Q: A tryptophan sits on one strand of this target, a GIY-YIG nuclease family protein from Hyphomicrobiales. How does the 65-residue minibinder meet it?

Target: MQLFAPQDRYTKRDAYPLNHYGAGPFCKFKISNRINESGVYVFVIGDAVHYIGECANLSKRFNMGYGNISPKNCYKGGQETNCRVNNLVCEAATAGREIALWFLSTADYKTIELTLRAANRTAWNRI

Starting binder: MSELKKFKLMMLKVYYEVVSKSKKDPKKKEILEKEKKAAEEAAKNGKYSFNSPTLNLFKLKIIIQ

Predicted starting complex, target first:
Amino acid sequence: MQLFAPQDRYTKRDAYPLNHYGAGPFCKFKISNRINESGVYVFVIGDAVHYIGECANLSKRFNMGYGNISPKNCYKGGQETNCRVNNLVCEAATAGREIALWFLSTADYKTIELTLRAANRTAWNRI
Amino acid sequence: MSELKKFKLMMLKVYYEVVSKSKKDPKKKEILEKEKKAAEEAAKNGKYSFNSPTLNLFKLKIIIQ
Repeated sequence: MQLFAPQDRYTKRDAYPLNHYGAGPFCKFKISNRINESGVYVFVIGDAVHYIGECANLSKRFNMGYGNISPKNCYKGGQETNCRVNNLVCEAATAGREIALWFLSTADYKTIELTLRAANRTAWNRI
Repeated sequence: MSELKKFKLMMLKVYYEVVSKSKKDPKKKEILEKEKKAAEEAAKNGKYSFNSPTLNLFKLKIIIQ
């Protein structure tokens, strides 16, 4: 696995502080299938649920967001959640852990995700 | 039961409850209620069934580049 440092490529890095997760570690990743559907996704490592999220488009969320962090998003005003999720995936992969992703395709994804998050105290339940 | 199996059972319950409430068609609501009960019964007995015309659940891999 190869790490990358998008925070070092931001041309305005001297003008802005890093966000809480902007120092990394970061890696590039994508999902195994192209799925342009709305729904609820769940990160599973071992036998434990680590993250519950929702999206309007799964492939866009994962391949253009979580899995490919832009330099600007590492800094204050950027997408802090994208950095955080990438950090967690990167850390699990560096530790040699297999990460499964379950995806429930549904139009009711906002209500379902909210209800599942309220009922489940995951390690990543912070935002 | 494993933590993942417990979570999947809860996810099934939440899914069917939310989708059932959003349907106006009585026939579709009836079908969803029967599917919900069958899924809950199977999961309580350690068996899982996703045979449902309304349920689209995928398992994917994260591919590190």

A: The binder's first helix and its C-terminal strand both touch that residue, Trp102. The helix also lies against the target helix bearing Leu116, while the strand pairs with target backbone. Every structure and outcome here is a computed prediction, untested by experiment. Mutations are always in the binder, and each variant is compared with its parent, the best design so far.

Q: Binder Ser2 hydrogen-bonds to target Asp47, and Asn56 pairs with the backbone of target Ser105. Is S2T with N56K predicted to enhance affinity, reduce it or be neutral?

A: Enhance it, so this becomes the parent. Thr2 has no lasting contact, while Lys56 keeps the backbone bond and also rests against Ser105. That added contact may help, though the two mutations are not separated.

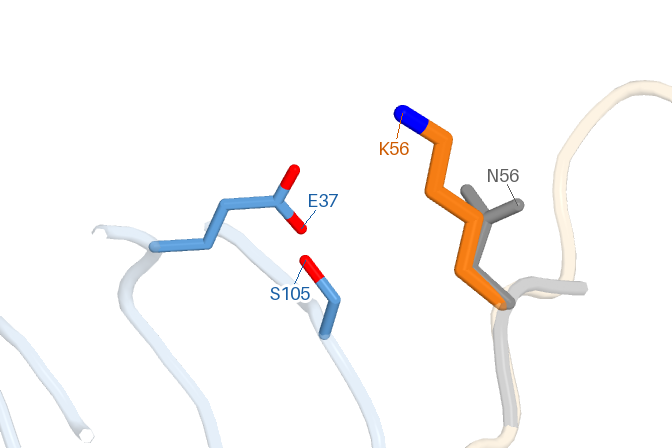
N56K near target Glu37 and Ser105, with the old side chain gray, the new one orange and target residues blue. The close-ups each come from a single predicted structure, whose polar contacts are dashed; the text follows the consensus of the predictions, so the two can differ.

Q: Imagine L4Y, F7I, V18R and I62G. Binder Leu4 touches target Val44 and Trp102, Phe7 meets Val42, Val49 and Ile52, Val18 meets Ile112, and Ile62 sits among Phe29, Phe43 and Phe62. How does affinity compare?

A: It is predicted to be far lower, with no reliable placement of the binder. Four largely hydrophobic contacts change together, and glycine probably leaves the aromatic pocket empty.

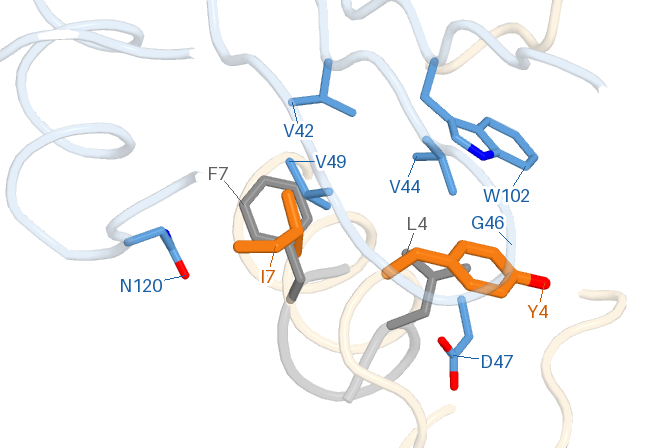
F7I and L4Y beside target Val42, Val44, Val49 and Trp102.

Q: Binder Val19 grazes target Asp108, and Lys61 hydrogen-bonds through its backbone to target Ser32. Which way does affinity move with V19N and K61Q?

A: Downward, in the prediction. Both new residues keep the old contacts, and small gains and losses elsewhere leave the decline unexplained.

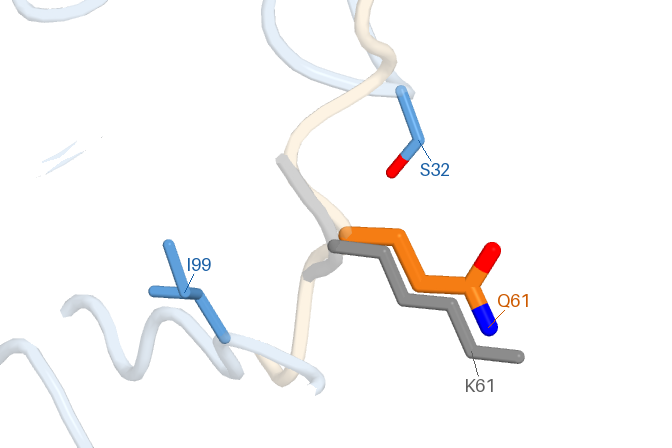
K61Q near target Ser32 and Ile99.

Q: How does binding shift with F7Y, V18D, L55I and L60Q? Binder Phe7 and Val18 hold the helix contacts just described, Leu55 skims target Leu104, and Leu60 lies against target Ile35 and Leu101.

A: Predicted binding falls sharply, and no dependable pose emerges. Three mutations bring polar groups into mostly nonpolar contacts, where shedding water is likely costly. Asp18 might also repel target Asp108.

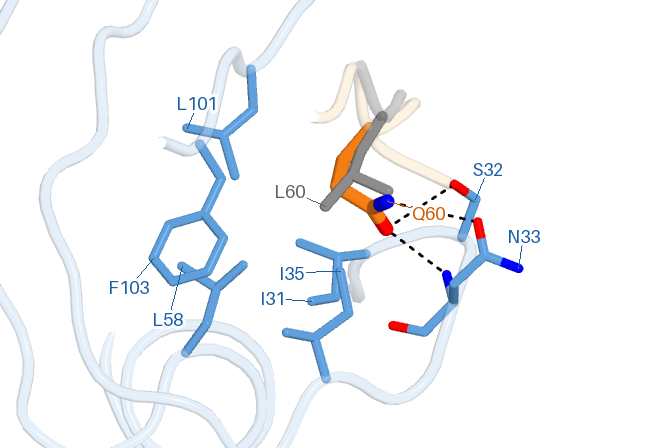
L60Q among target Ile31, Ile35, Leu101 and Phe103.

Q: Judge F7V with K59L. Binder Phe7 reaches target Val42, Val49, Ile52 and Asn120, and Lys59 leans on Trp102. Does binding drop?

A: Yes, it is predicted to drop. Leu59 still contacts Trp102, but Val7 reaches only target Val49 and Trp124. Valine is probably too short to fill the ring's space.

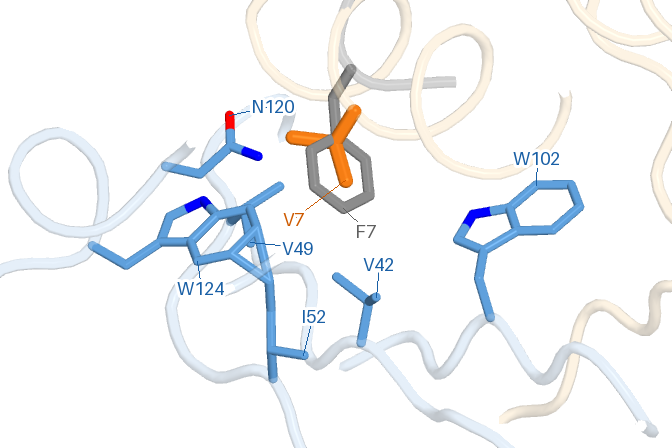
F7V with target Val42, Val49, Ile52 and Trp124.

Q: Binder Phe7 occupies that same pocket, and Leu57 rests on target Leu104. Do F7S and L57A tighten or loosen the modelled complex?

A: They loosen it greatly. Ser7 only brushes target Val49, and Ala57 scarcely reaches Phe103 and Leu104. Both the helix and the strand give up nonpolar bulk, which plausibly explains the loss.

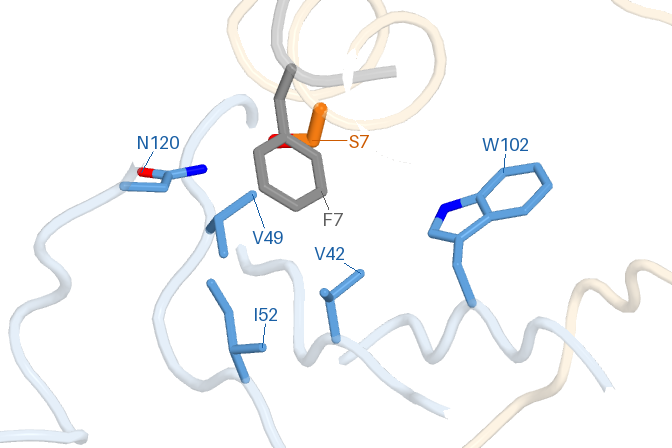
F7S beside target Val42, Val49 and Ile52.

Q: Categorise L4M, Y15L, K56V and K61D. Binder Leu4 touches target Val44, Asp47 and Trp102, Tyr15 touches Leu104 and Thr106, and Lys56 and Lys61 pair with Ser105 and Ser32.

A: Strongly affinity-reducing, by prediction. Met4 and Leu15 add contacts, but the pose shifts: Val56 now pairs with target Phe103, and Asp61 with Lys30. Binder Phe58 loses its backbone bond to Phe103, so disturbed strand pairing may outweigh the extra packing.

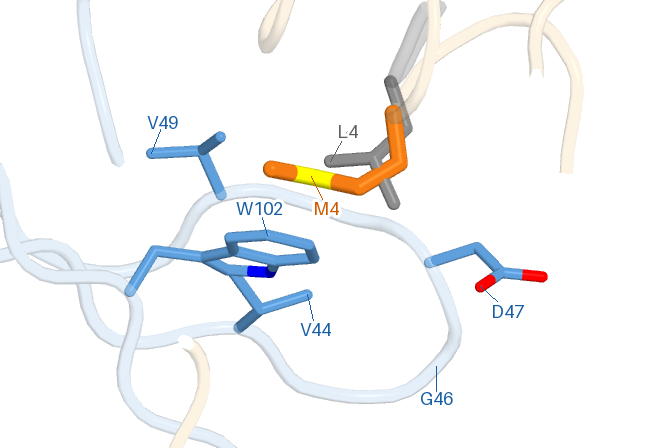
L4M near target Val44, Asp47, Val49 and Trp102.

Q: Suppose the parent takes K8S, K61Y, I62V and Q65W. Binder Lys8 touches target Trp102, Ile62 fills the aromatic pocket, and Lys61 and Gln65 pair with target Ser32 and Lys28. How does affinity compare?

A: Predicted affinity is lower. Ser8 keeps its contact, but Tyr61 and Trp65 lack those backbone bonds. Val62 leaves target Phe43 and Phe62 and moves toward Cys27, Val89 and Ala93, suggesting that the strand's end has slipped.

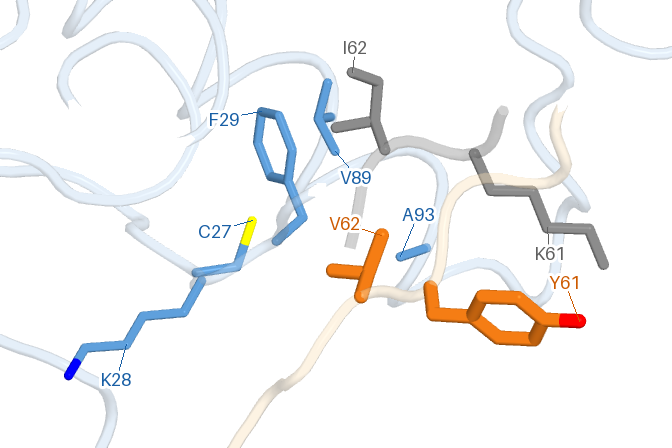
I62V and K61Y near target Cys27, Phe29, Val89 and Ala93, with the parent overlaid on the variant's pose.

Q: Where does affinity go with M10Q, S49E, K59L and I64F? Binder Met10 grazes target Leu116 and Asn120, Ser49 has no stable contact, Lys59 touches Trp102, and Ile64 meets Met1, Cys27 and Ala93.

A: Upward, as predicted, and all four carry forward into the new parent. Gln10 lies against target Leu116 and hydrogen-bonds to Asn120, while Phe64 additionally reaches Phe29 and Val89. Glu49 stays off the interface, and Leu59 stays on Trp102. The new bond and fuller hydrophobic packing are plausible causes, though neither is isolated.

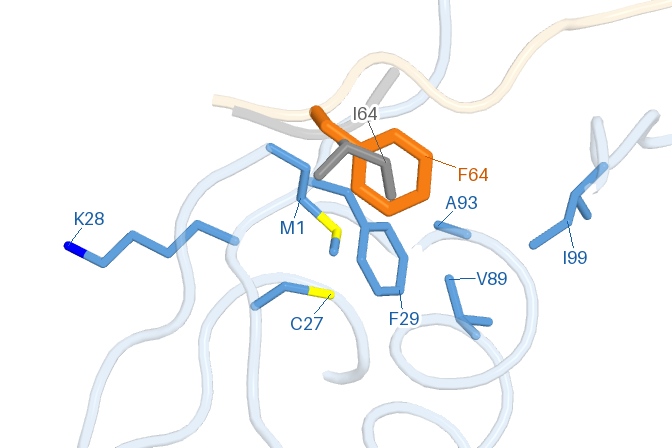
I64F among target Met1, Cys27, Phe29, Val89 and Ala93.

Q: Binder Phe58 contacts target Ile35 and Phe103, and Ile63 pairs with Lys30 and touches Ser32. How does binding shift, if at all, with F58Y and I63L?

A: It shifts downward in the model. Tyr58 adds a hydrogen bond to target Glu37, and Leu63 adds packing, while binder Ser22 loses its bond to target Asp108. These contacts give no clear explanation.

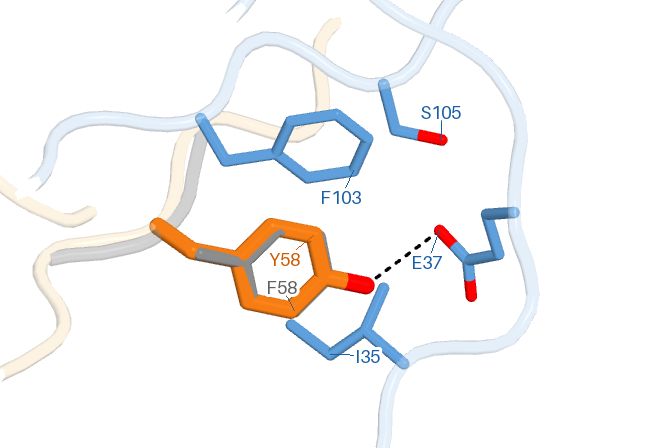
F58Y beside target Ile35, Glu37 and Phe103.

Q: Judge L4H with F7N. Binder Leu4 and Phe7 together cover target Val42, Val44, Val49, Ile52 and Trp102. Does binding drop?

A: Yes, the predicted drop is steep. His4 makes no lasting contact, Asn7 barely reaches Trp102, and binder Gln10 loses its bond to target Asn120. Polar side chains seem unable to hold the helix on this greasy patch.

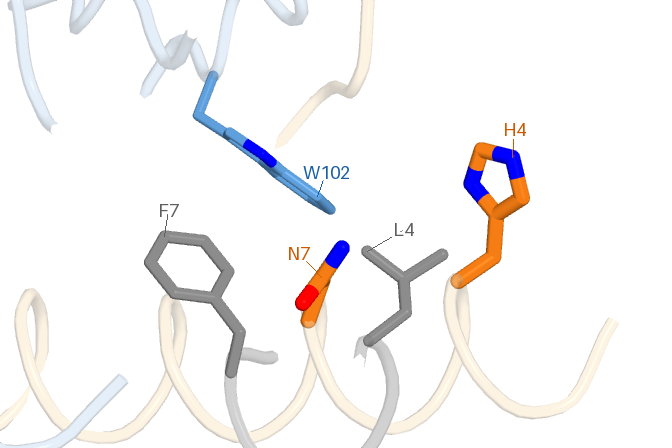
F7N and L4H near target Trp102, with the parent overlaid on the variant's pose.

Q: Do V19A, K56M, L60V and K61L tighten or loosen the modelled complex? Binder Val19 skims target Asp108, and Leu60 touches Ile35 and Leu101. In this parent, Lys56 and Lys61 form salt bridges with target Glu37 and Glu98.

A: They loosen it considerably. Ala19 remains peripheral and Val60 keeps its backbone pairing, but both salt bridges disappear, as do position 61's bonds to target Ser32. Losing charges that complement the glutamates probably contributes.

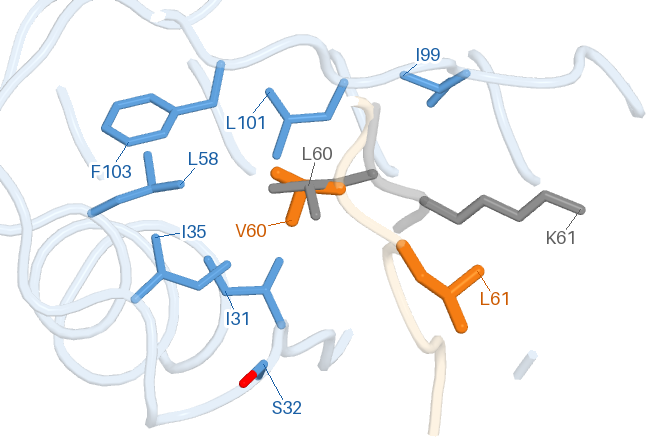
L60V and K61L near target Ile31, Ser32, Ile35 and Leu101.

Q: Categorise L4N, V14P, V18A and I63L. Binder Leu4 touches target Val44 and Trp102, Val14 and Val18 flank Ile112, and Ile63 pairs with Lys30.

A: Predicted to be strongly affinity-reducing, with no trustworthy pose. Proline lacks the backbone hydrogen a helix needs and may distort it, while Asn4 and Ala18 offer less hydrophobic surface.

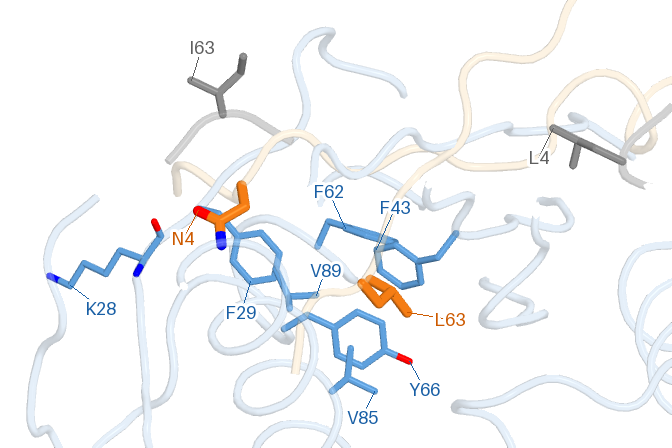
L4N and I63L, with the variant overlaid on the parent's pose and target Phe29, Phe43, Phe62 and Val89 drawn.

Q: Imagine M11L with I62K. Binder Met11 spans target Trp102, Leu104 and Leu116, and Ile62 contacts Phe29, Phe43, Phe62 and Ile99. How does affinity compare?

A: It is expected to be much lower. Leu11 retains only Leu104, and Lys62 has no stable target contact. A charge is probably unwelcome in that pocket, though the loss at position 11 may matter too.

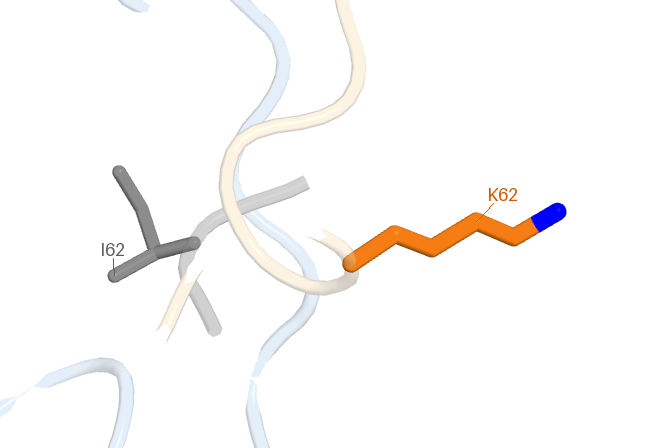
I62K, with the parent overlaid on the variant's pose and no target residue near enough to draw.

Q: Binder Leu4 rests on target Val44, Asp47 and Trp102, and Ile63 touches Ser32. Which direction does affinity take with L4F and I63N?

A: Downward, according to the model. Phe4 keeps those contacts and adds backbone bonds to Asp47. Asn63 still pairs with target Lys30 but leaves Ser32, and binder Phe58 loses target Ile35. Weaker strand packing may be responsible.

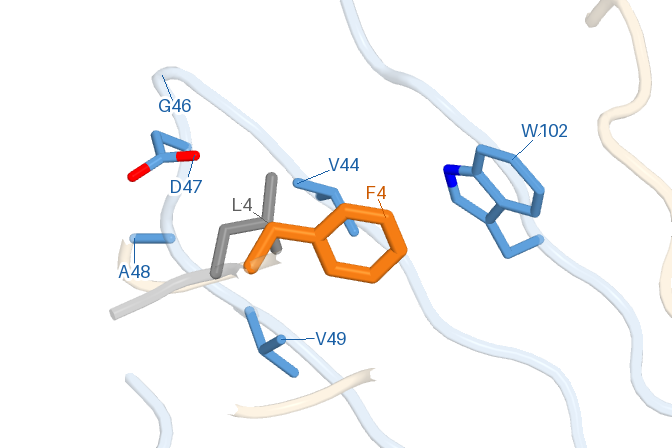
L4F beside target Val44, Asp47 and Trp102.

Q: How does binding shift with Q10Y, L59F, K61R and I62L? Binder Gln10 bonds to target Asn120, Leu59 touches Trp102, Lys61 bridges to Glu98, and Ile62 fills the aromatic pocket.

A: Predicted binding hardly shifts, so the parent stays. Tyr10 trades the hydrogen bond for contact with target Ala119, Phe59 remains on Trp102, and Arg61 keeps the salt bridge. Leu62 exchanges target Phe43 for Val89. Preserved charge and hydrophobic character likely explain the tolerance, although effects could cancel.

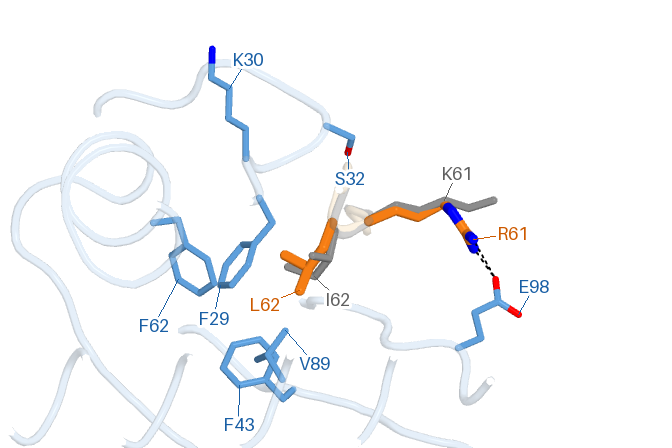
I62L and K61R with target Phe29, Ser32, Phe62, Val89 and Glu98.

Q: Which design is best overall?

A: The one carrying S2T, M10Q, S49E, N56K, K59L and I64F. It is predicted to bind far better than the start, with a confidently modelled interface.

Final binder: MTELKKFKLQMLKVYYEVVSKSKKDPKKKEILEKEKKAAEEAAKNGKYEFNSPTLKLFLLKIIFQ

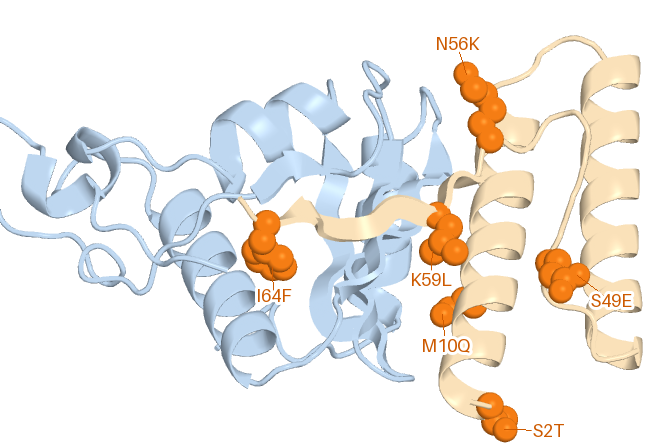
The final complex, with the target pale blue, the binder pale orange and side chains that differ from the start as orange spheres.

Q: What does this target want from a binder?

A: The predictions favor a hydrophobic helix face and a well-paired strand, though mutations always came in groups, so individual roles are inferred. On the binder's helix, that means Leu4 and Phe7 over target Val44, Val49 and Trp102, Met11 reaching Leu104 and Leu116, and Val14 and Val18 against Ile112. Every variant replacing Phe7 fares worse.

On the binder's strand, they favor nonpolar Leu57, Phe58 and Leu60, isoleucine or leucine at 62 in the aromatic pocket, and Phe64 beside target Phe29 and Val89. Lysine at 56 and lysine or arginine at 61 complement target Glu37 and Glu98. Positions 10 and 59 appear more flexible.

They disfavor small or polar replacements at the hydrophobic anchors, proline within the helix, and changes that disturb the strand's backbone pairing, even when extra contacts appear elsewhere.